# Nanobody design against a Spizellomycetales thiamine-binding protein domain

The target was a thiamine-binding protein domain-containing protein from Spizellomycetales.

Target sequence: MKVVADFCLIPLGVGTSLTKYVAIVQQTLQASPHIKYLMHSCGTNIEGEWDHVMEAIKSCHTSLHTRHAVPRIHTTVRIGTRIDKDSSIQEKIDRVKSELESSSSSS

Starting nanobody (VHH), numbered sequentially along the chain: QVQLVESGGGLVQAGDSLRLSCAASGRTSRLIDMGWFRQAPGKERERVASIVLGIGITDYADSVKGRFTISRDNAKRTLYLQMNTLKPEDTAVYYCAALDASARDYWGQGTQVTVSS

Structure prediction before any mutation:
């Protein structure tokens, strides 16, 4: 089952600078060839098969906890699935842009 | 599917240096992290040092900061631990470990380091 999702991983108990941990998350996702991802200012979009997406998020937790001394993590995940047609991060963006262009000529 | 082989352990005197090596083979392209752990008799295994593959971010246990250095030779797929100013408290079995993108751990067999006073 294909998933298009967004997740925001927040390490806790590590001070105020999060850039190091965000970089570790991105490197973990880069090493995951069965998923596509796109970092944004509030989290990361991720797409792939359900099990691969969940494995990638779990791998981020495992790395931070066991190798980088992060004592606590809170992750929010928003998951979208559909079976009537294919979906992707880029396709969702492109569809909204198309609607904006077609709607801008009416009230 | 990843094999890790440690070498370089031994018996040394307090204040000496020792360099551990860990050769990685098999499907190493999915690895995200490598590191060194140690376990002294009667104690729990503890993280000594870790390195994020690709971007090179390192982390050290407080007890070894300034004395130990983790590094990696990408071409040889070899991980190193340079241990300087060794203390009797550093006596342990040292394990090389790797973590892959599917959250699977791989462990070497361990190499004994003994530091006499």
């Amino acid at each position: 089952m294909k998933v298009v999702a967004d997740f925001c991983l927040i390490p806790l108990g590590v001070g105020t600078s999060l850039t190091k941990y965000v970089a570790i998350v991105q490197q973990t996702l880069q090493a995951s060839p069965h998923i596509k991802y796109l970092m944004h200012s509030c989290g990361t979009n991720i797409e792939g098969e359900w099990d691969h997406v969940m494995e990638a998020i779990k791998s981020c937790h495992t790395s931070l906890h066991t190798r980088h001394a992060v004592p606590r993590i809170h992750t929010t995940v928003r998951i979208g699935t559909r079976i009537d047609k294919d979906s992707s991060i880029q396709e969702k963006i492109d569809r909204v842009k198309s609607e904006l262009e077609s709607s801008s000529s009416s009230s | 599917q990843v094999q890790l082989v440690e070498s370089g352990g031994g018996l040394v005197q307090a204040g000496d240096s020792l360099r551990l090596s860990c050769a990685a083979s098999g499907r190493t392209s999915r690895l995200i992290d490598m590191g060194w752990f140690r376990q002294a008799p009667g104690k729990e295994r503890e993280r000594v040092a870790s390195i994020v593959l690709g971007i090179g971010i390192t982390d050290y246990a407080d007890s070894v900061k300034g004395r130990f250095t983790i590094s990696r030779d990408n071409a040889k797929r070899t991980l190193y631990l340079q241990m300087n100013t060794l203390k009797p408290e550093d006596t342990a079995v040292y394990y090389c470990a790797a973590l892959d993108a599917s959250a699977r751990d791989y462990w070497g067999q361990g190499t004994q380091v003994t530091v006499s006073s």

All structures and outcomes here were computed rather than measured, so real binding may differ.

## The CDR loops along the target helices

Relative to the starting baseline, I32Q+I57V was predicted to disfavor complex formation. In CDR1, Gln32 still lay against target Thr28, as Ile32 had, and added hydrogen bonds to target Thr28 and Ser63. In CDR2, the shorter Val57 kept target Lys20 but no longer reached Ile24, and binder Ala101 lost contact with target Ser32. Lost packing may have outweighed the new hydrogen bonds. Neither edit was kept.

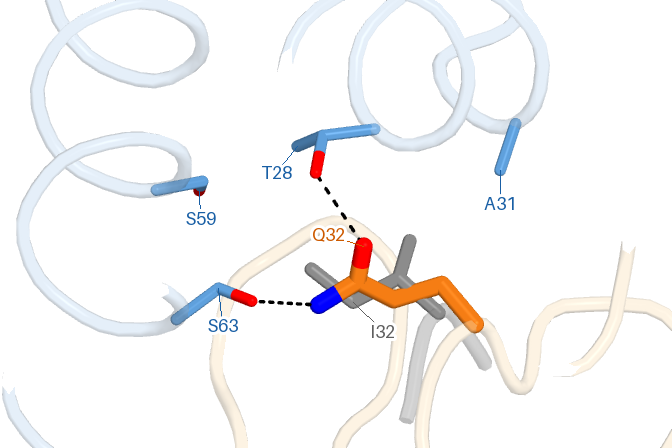
I32Q near target Thr28, Ala31, Ser59 and Ser63, with the old side chain gray, the new one orange and target residues blue. These views use one predicted model apiece and draw its polar contacts as dashes; the discussion ignores those that don't recur across predictions.

The D33N+A101E mutant was expected to bind far less avidly than the baseline and was dropped. Binder Asp33 had formed a salt bridge with target Arg67 and a hydrogen bond to His68, while Ala101 in CDR3 had rested against target Ala31 and Ser32. The variant could not be placed reliably on the target. Removing the charge beside Arg67 or crowding a glutamate into the alanine's site could each have contributed.

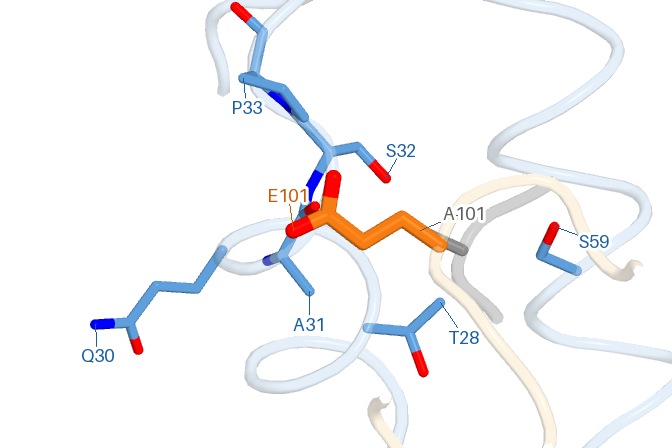
A101E laid onto the earlier design's pose, near target Thr28, Ala31, Ser32 and Pro33.

Against V52I+I57L, the baseline remained the better predicted binder by a wide margin. Binder Val52 had contacted target Ile24, Gln27 and His68, and binder Ile57 had covered target Lys20 and Ile24. No dependable binding geometry emerged for the variant. Both edits preserved hydrophobicity, which suggested that size and branching mattered around target Ile24.

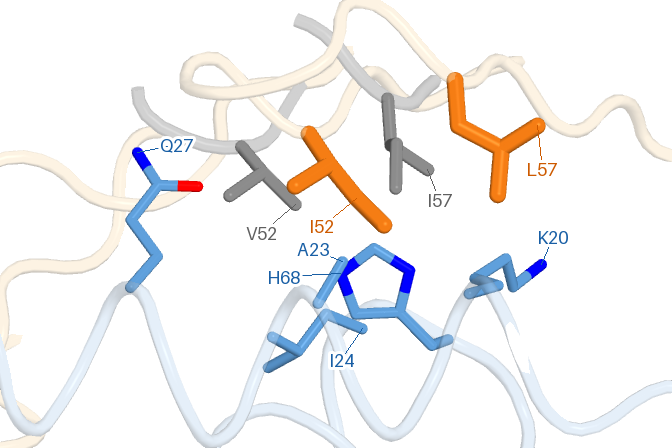
V52I+I57L beside target Lys20, Ala23, Ile24, Gln27 and His68.

The binder with S50A+A103P was a stronger predicted hit and became the baseline. Ala50 stayed against target Arg67 but gave up the serine's hydrogen bond to its backbone. Pro103 kept the alanine's contacts with target Lys58, Ser59 and Thr62 while losing a backbone hydrogen bond to Ser59. Binder Asp33 also gained a hydrogen bond to target Ser63. Proline may have steadied CDR3, and alanine is cheaper to bury than serine, but neither edit was tested alone.

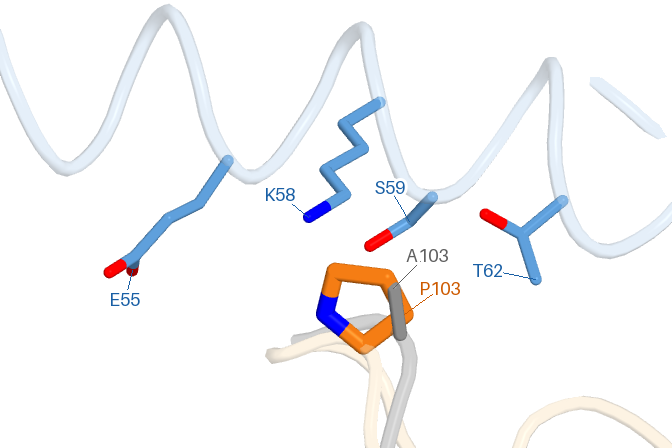
A103P beside target Glu55, Lys58, Ser59 and Thr62.

## The rim near target Gln27 and Pro33

Variant L53I behaved as an improved binder in the predictions and was carried forward. Both leucine and isoleucine at this CDR2 position only grazed target Gln27, so the contacts did not explain the gain. The β-branched side chain may have influenced the shape of the loop.

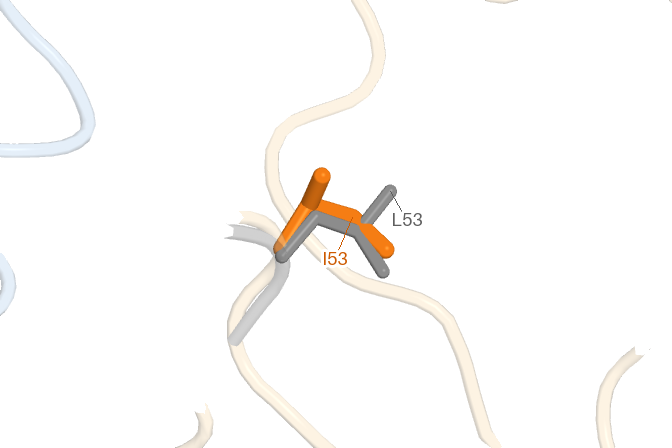
L53I, with no target residue close enough to be drawn.

The R30N edit left predicted affinity about the same and was not adopted. Arg30 in CDR1 had leaned on target Pro33, whereas the shorter Asn30 only brushed target Ala31 and Pro33. The arginine's contact with this target loop therefore seemed to contribute little.

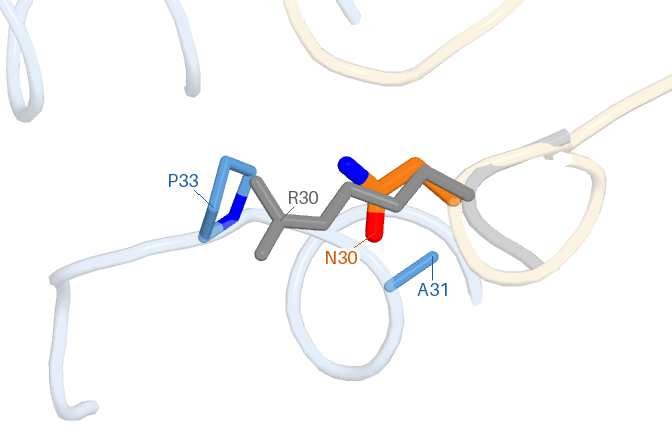
R30N near target Ala31 and Pro33.

## CDR3 and the other loops at the two target helices

Relative to the baseline, V52T+P103E was predicted to disfavor complex formation strongly, and it was discarded. Thr52 kept the valine's contact with target Ile24 and exchanged packing against Gln27 for a hydrogen bond. The backbones of binder Gly54 and Ile55 also bonded to that glutamine. Glu103 gained a salt bridge with target Lys58 and a hydrogen bond to the Ser59 backbone, but lost the proline's contact with Thr62. The added polar contacts apparently could not repay the loss of nonpolar surface or loop rigidity.

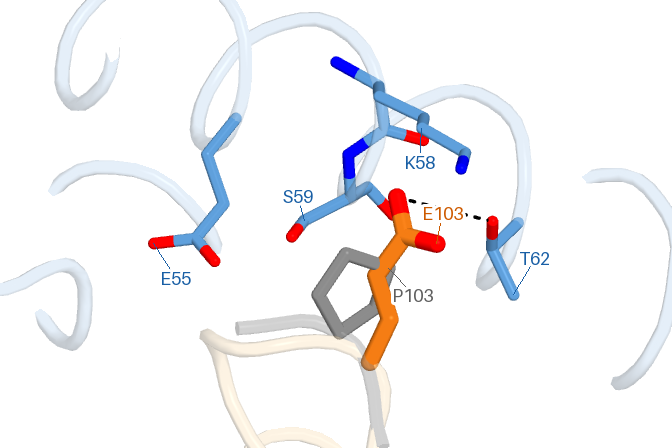
P103E beside target Glu55, Lys58, Ser59 and Thr62.

The S102P mutant was expected to bind less avidly than the baseline, which stayed unchanged. Ser102 had only skimmed target Glu55 and Ser59, while Pro102 settled against target Pro33 and Glu55. Binder Asp33 gained a salt bridge with target Arg67, and binder Ile53 a backbone hydrogen bond to target Gln27. However, hydrogen bonds from Asp33 to target His68 and from the binder's Ala101 backbone to target Ser59 disappeared. This mixed exchange offered no clear cause.

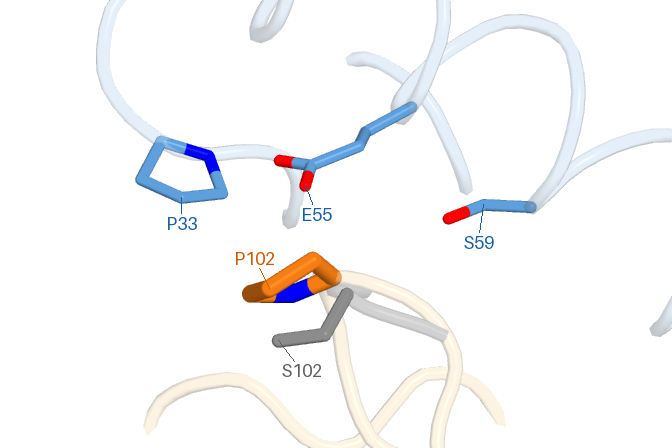
S102P near target Pro33, Glu55 and Ser59.

Compared with I32F+D105I, the baseline was predicted to be much the better binder and was retained. Phe32 extended the isoleucine's contact with target Thr28 to Ala31 and Ser63. Ile105 lost the aspartate's salt bridge with target Arg67 and scarcely reached that residue, although binder Asp33 formed a bridge to it. Losing the CDR3 charge was a plausible cause, but the bulky phenylalanine could also have hurt.

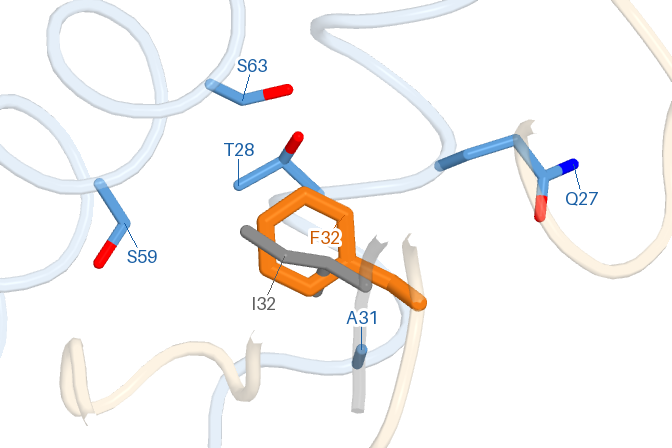
I32F among target Gln27, Thr28, Ala31, Ser59 and Ser63.

The binder with D100T+S102P was a stronger predicted hit, and both edits entered the baseline. Thr100, like the aspartate before it, made only marginal contact with target Ser59. Pro102 again met target Pro33 and Glu55, and binder Ala101 again lost its backbone hydrogen bond to target Ser59. Since S102P alone had fared worse against the same baseline, D100T made the difference here, though its contacts did not show why. Threonine may have suited the proline-stiffened loop; it was never tried alone.

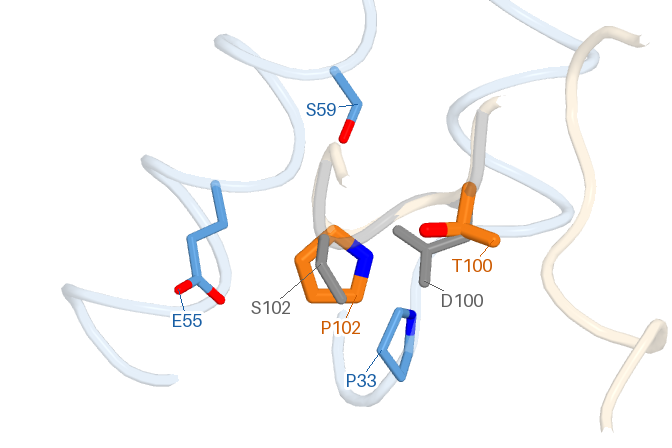
D100T+S102P near target Pro33, Glu55 and Ser59.

Variant I53Y+I55M was modelled as roughly equivalent to the baseline and was not kept. Tyr53 made no lasting target contact, whereas the Ile53 backbone had hydrogen-bonded to target Gln27. Met55 covered target Ala23 and Gln27 just as isoleucine had, and binder Leu99 picked up target Arg67. This part of CDR2 appeared tolerant of other large side chains, unless the two edits offset each other.

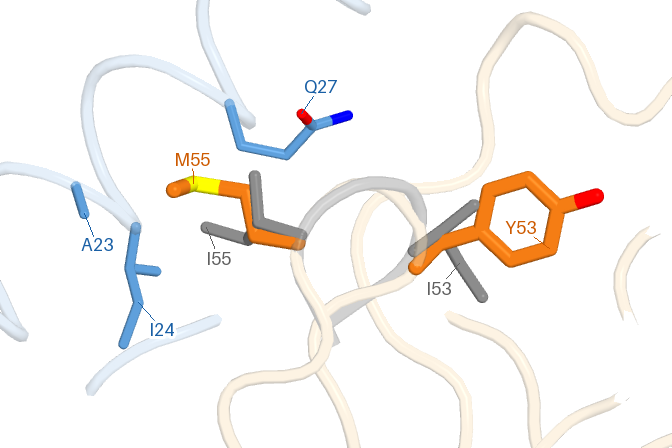
I53Y+I55M near target Ala23, Ile24 and Gln27.

## The charged patches and the site at target Ser32

The D105Q edit compromised predicted affinity and was rejected. Gln105 still reached target Arg67, but a neutral hydrogen bond replaced the aspartate's salt bridge. This step isolated the position and suggested that the negative charge mattered beyond simple polarity.

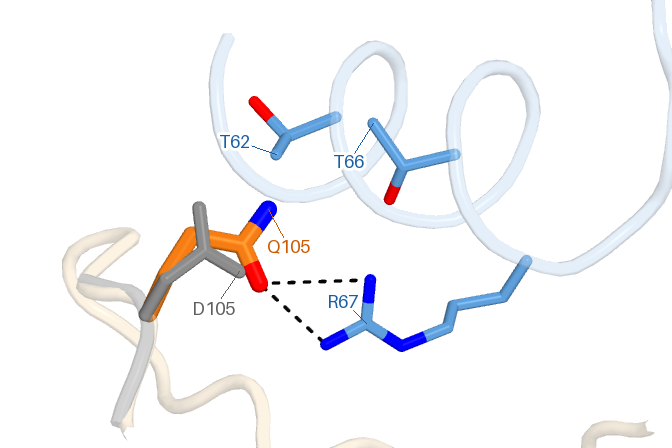
D105Q beside target Thr62, Thr66 and Arg67.

Relative to the baseline, A101L+D105T was computed to disfavor complex formation sharply, and neither edit was retained. Leu101 added target Ala31 to the alanine's contact with Ser32, but neighboring binder Pro102 came away from target Pro33. Thr105 lost the salt bridge and hardly contacted target Arg67. The missing charge probably hurt, and leucine may also have displaced the tip of CDR3.

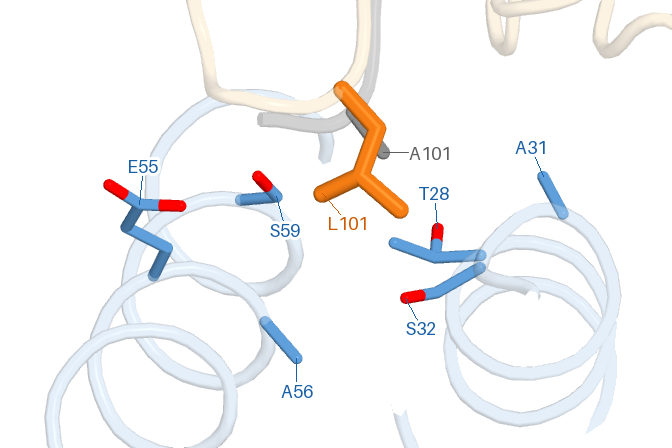
A101L among target Thr28, Ala31, Ser32, Ala56 and Ser59.

The D33E+P103I mutant was expected to bind far less avidly than the baseline and was set aside. Glu33 reproduced the aspartate's hydrogen bonds to target Ser63 and His68 and its packing against Arg67. Ile103 kept target Lys58 and Ser59 but lost Thr62, and binder Leu99 shifted from target Thr62 to Arg67. Both replacements of Pro103 thus lost the Thr62 contact, hinting that proline seated CDR3 on this helix, although each came with a second edit.

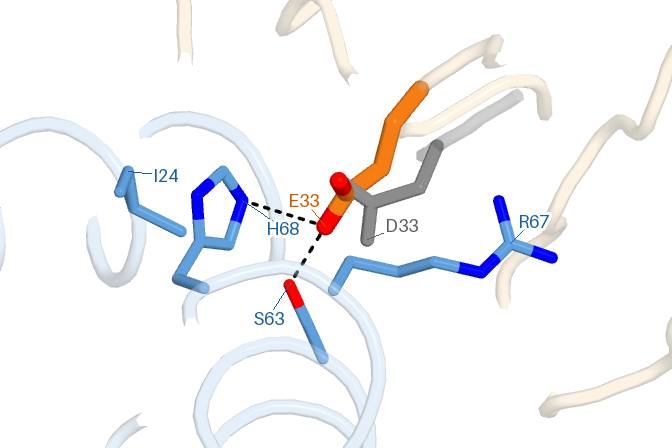
D33E among target Ile24, Ser63, Arg67 and His68.

Against D59Y, the baseline remained the better predicted binder. Binder Asp59 had formed a salt bridge with target Lys20 and a hydrogen bond to His68. Tyr59 lost both and instead lay against target His68 and Ala69. Binder framework residue Arg47 gained contacts with target Thr66 and Ala69, including a hydrogen bond to the Thr66 backbone. The broader contact seemingly did not replace the aspartate's polar interactions.

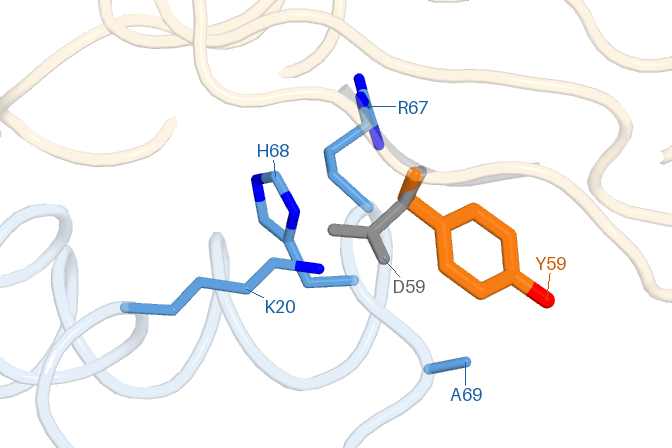
D59Y near target Lys20, Arg67, His68 and Ala69.

The A101R edit severely compromised predicted affinity and was dropped. Where alanine had touched only target Ser32, Arg101 hydrogen-bonded to it and also pressed against target Thr28, Ala56 and Ser59. Meanwhile, binder Arg30 and Pro102 both lost target Pro33, and Arg30 lost its hydrogen bond to the target Ala31 backbone. The long, charged side chain likely made room for itself at its neighbors' expense.

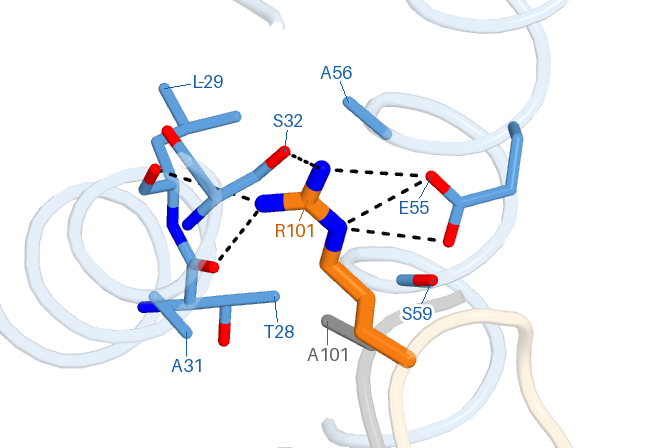
A101R among target Thr28, Ala31, Ser32, Ala56 and Ser59.

Variant D33V+A101E behaved as a badly compromised binder in the predictions, leaving the baseline in place. No trustworthy complex was obtained, so the new contacts were unknown. Valine could not supply the side-chain hydrogen bonds that binder Asp33 had made to target Ser63 and His68, and glutamate may have been too large for the alanine's place beside target Ser32.

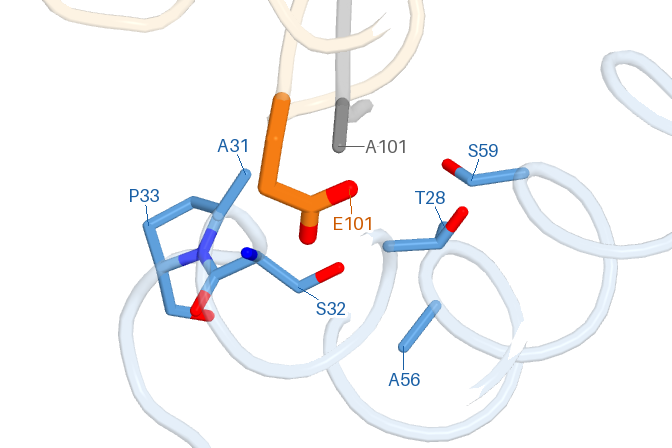
A101E laid onto the earlier design's pose, near target Thr28, Ala31, Ser32, Ala56 and Ser59.

## The whole interface

The best design carried S50A+L53I+D100T+S102P+A103P. It was predicted to be a far better binder than the start, with a confidently modelled interface.

Final sequence: QVQLVESGGGLVQAGDSLRLSCAASGRTSRLIDMGWFRQAPGKERERVAAIVIGIGITDYADSVKGRFTISRDNAKRTLYLQMNTLKPEDTAVYYCAALTAPPRDYWGQGTQVTVSS

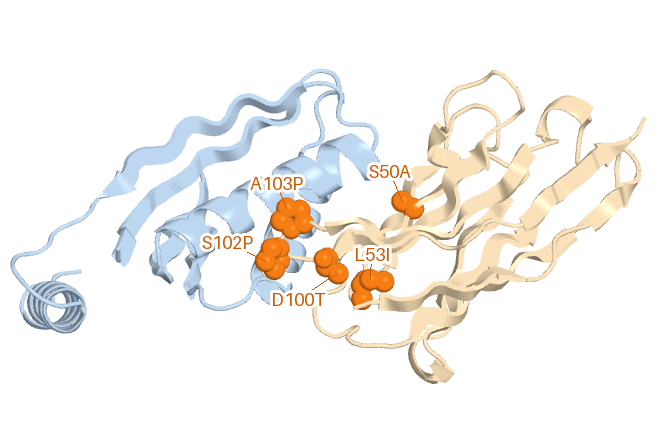
The final complex, with the target pale blue, the binder pale orange and side chains that differ from the start as orange spheres.

The predictions favored three binder aspartates: Asp105 paired with target Arg67, Asp59 with target Lys20 and His68, and Asp33 with target Ser63 and His68. Single edits supported the first two, while Asp33 was only changed in pairs. Binder Phe37, Arg47 and Ala50 further surrounded target Arg67.

Along the target helix from Lys20 to Ala31, the favored design used aliphatic side chains at binder positions 32, 52, 55 and 57, with isoleucine preferred over leucine at 53. In CDR3, it placed Leu99 and Pro103 against target Thr62 and a small Ala101 beside target Ser32. Binder Pro102 was favored only alongside Thr100.

The predictions argued against removing those three acidic side chains or enlarging binder position 101 and, less directly, against replacing Pro103 or reshaping Val52 and Ile57. Extra contacts were generally not favored when they came at the cost of an existing salt bridge or close packing.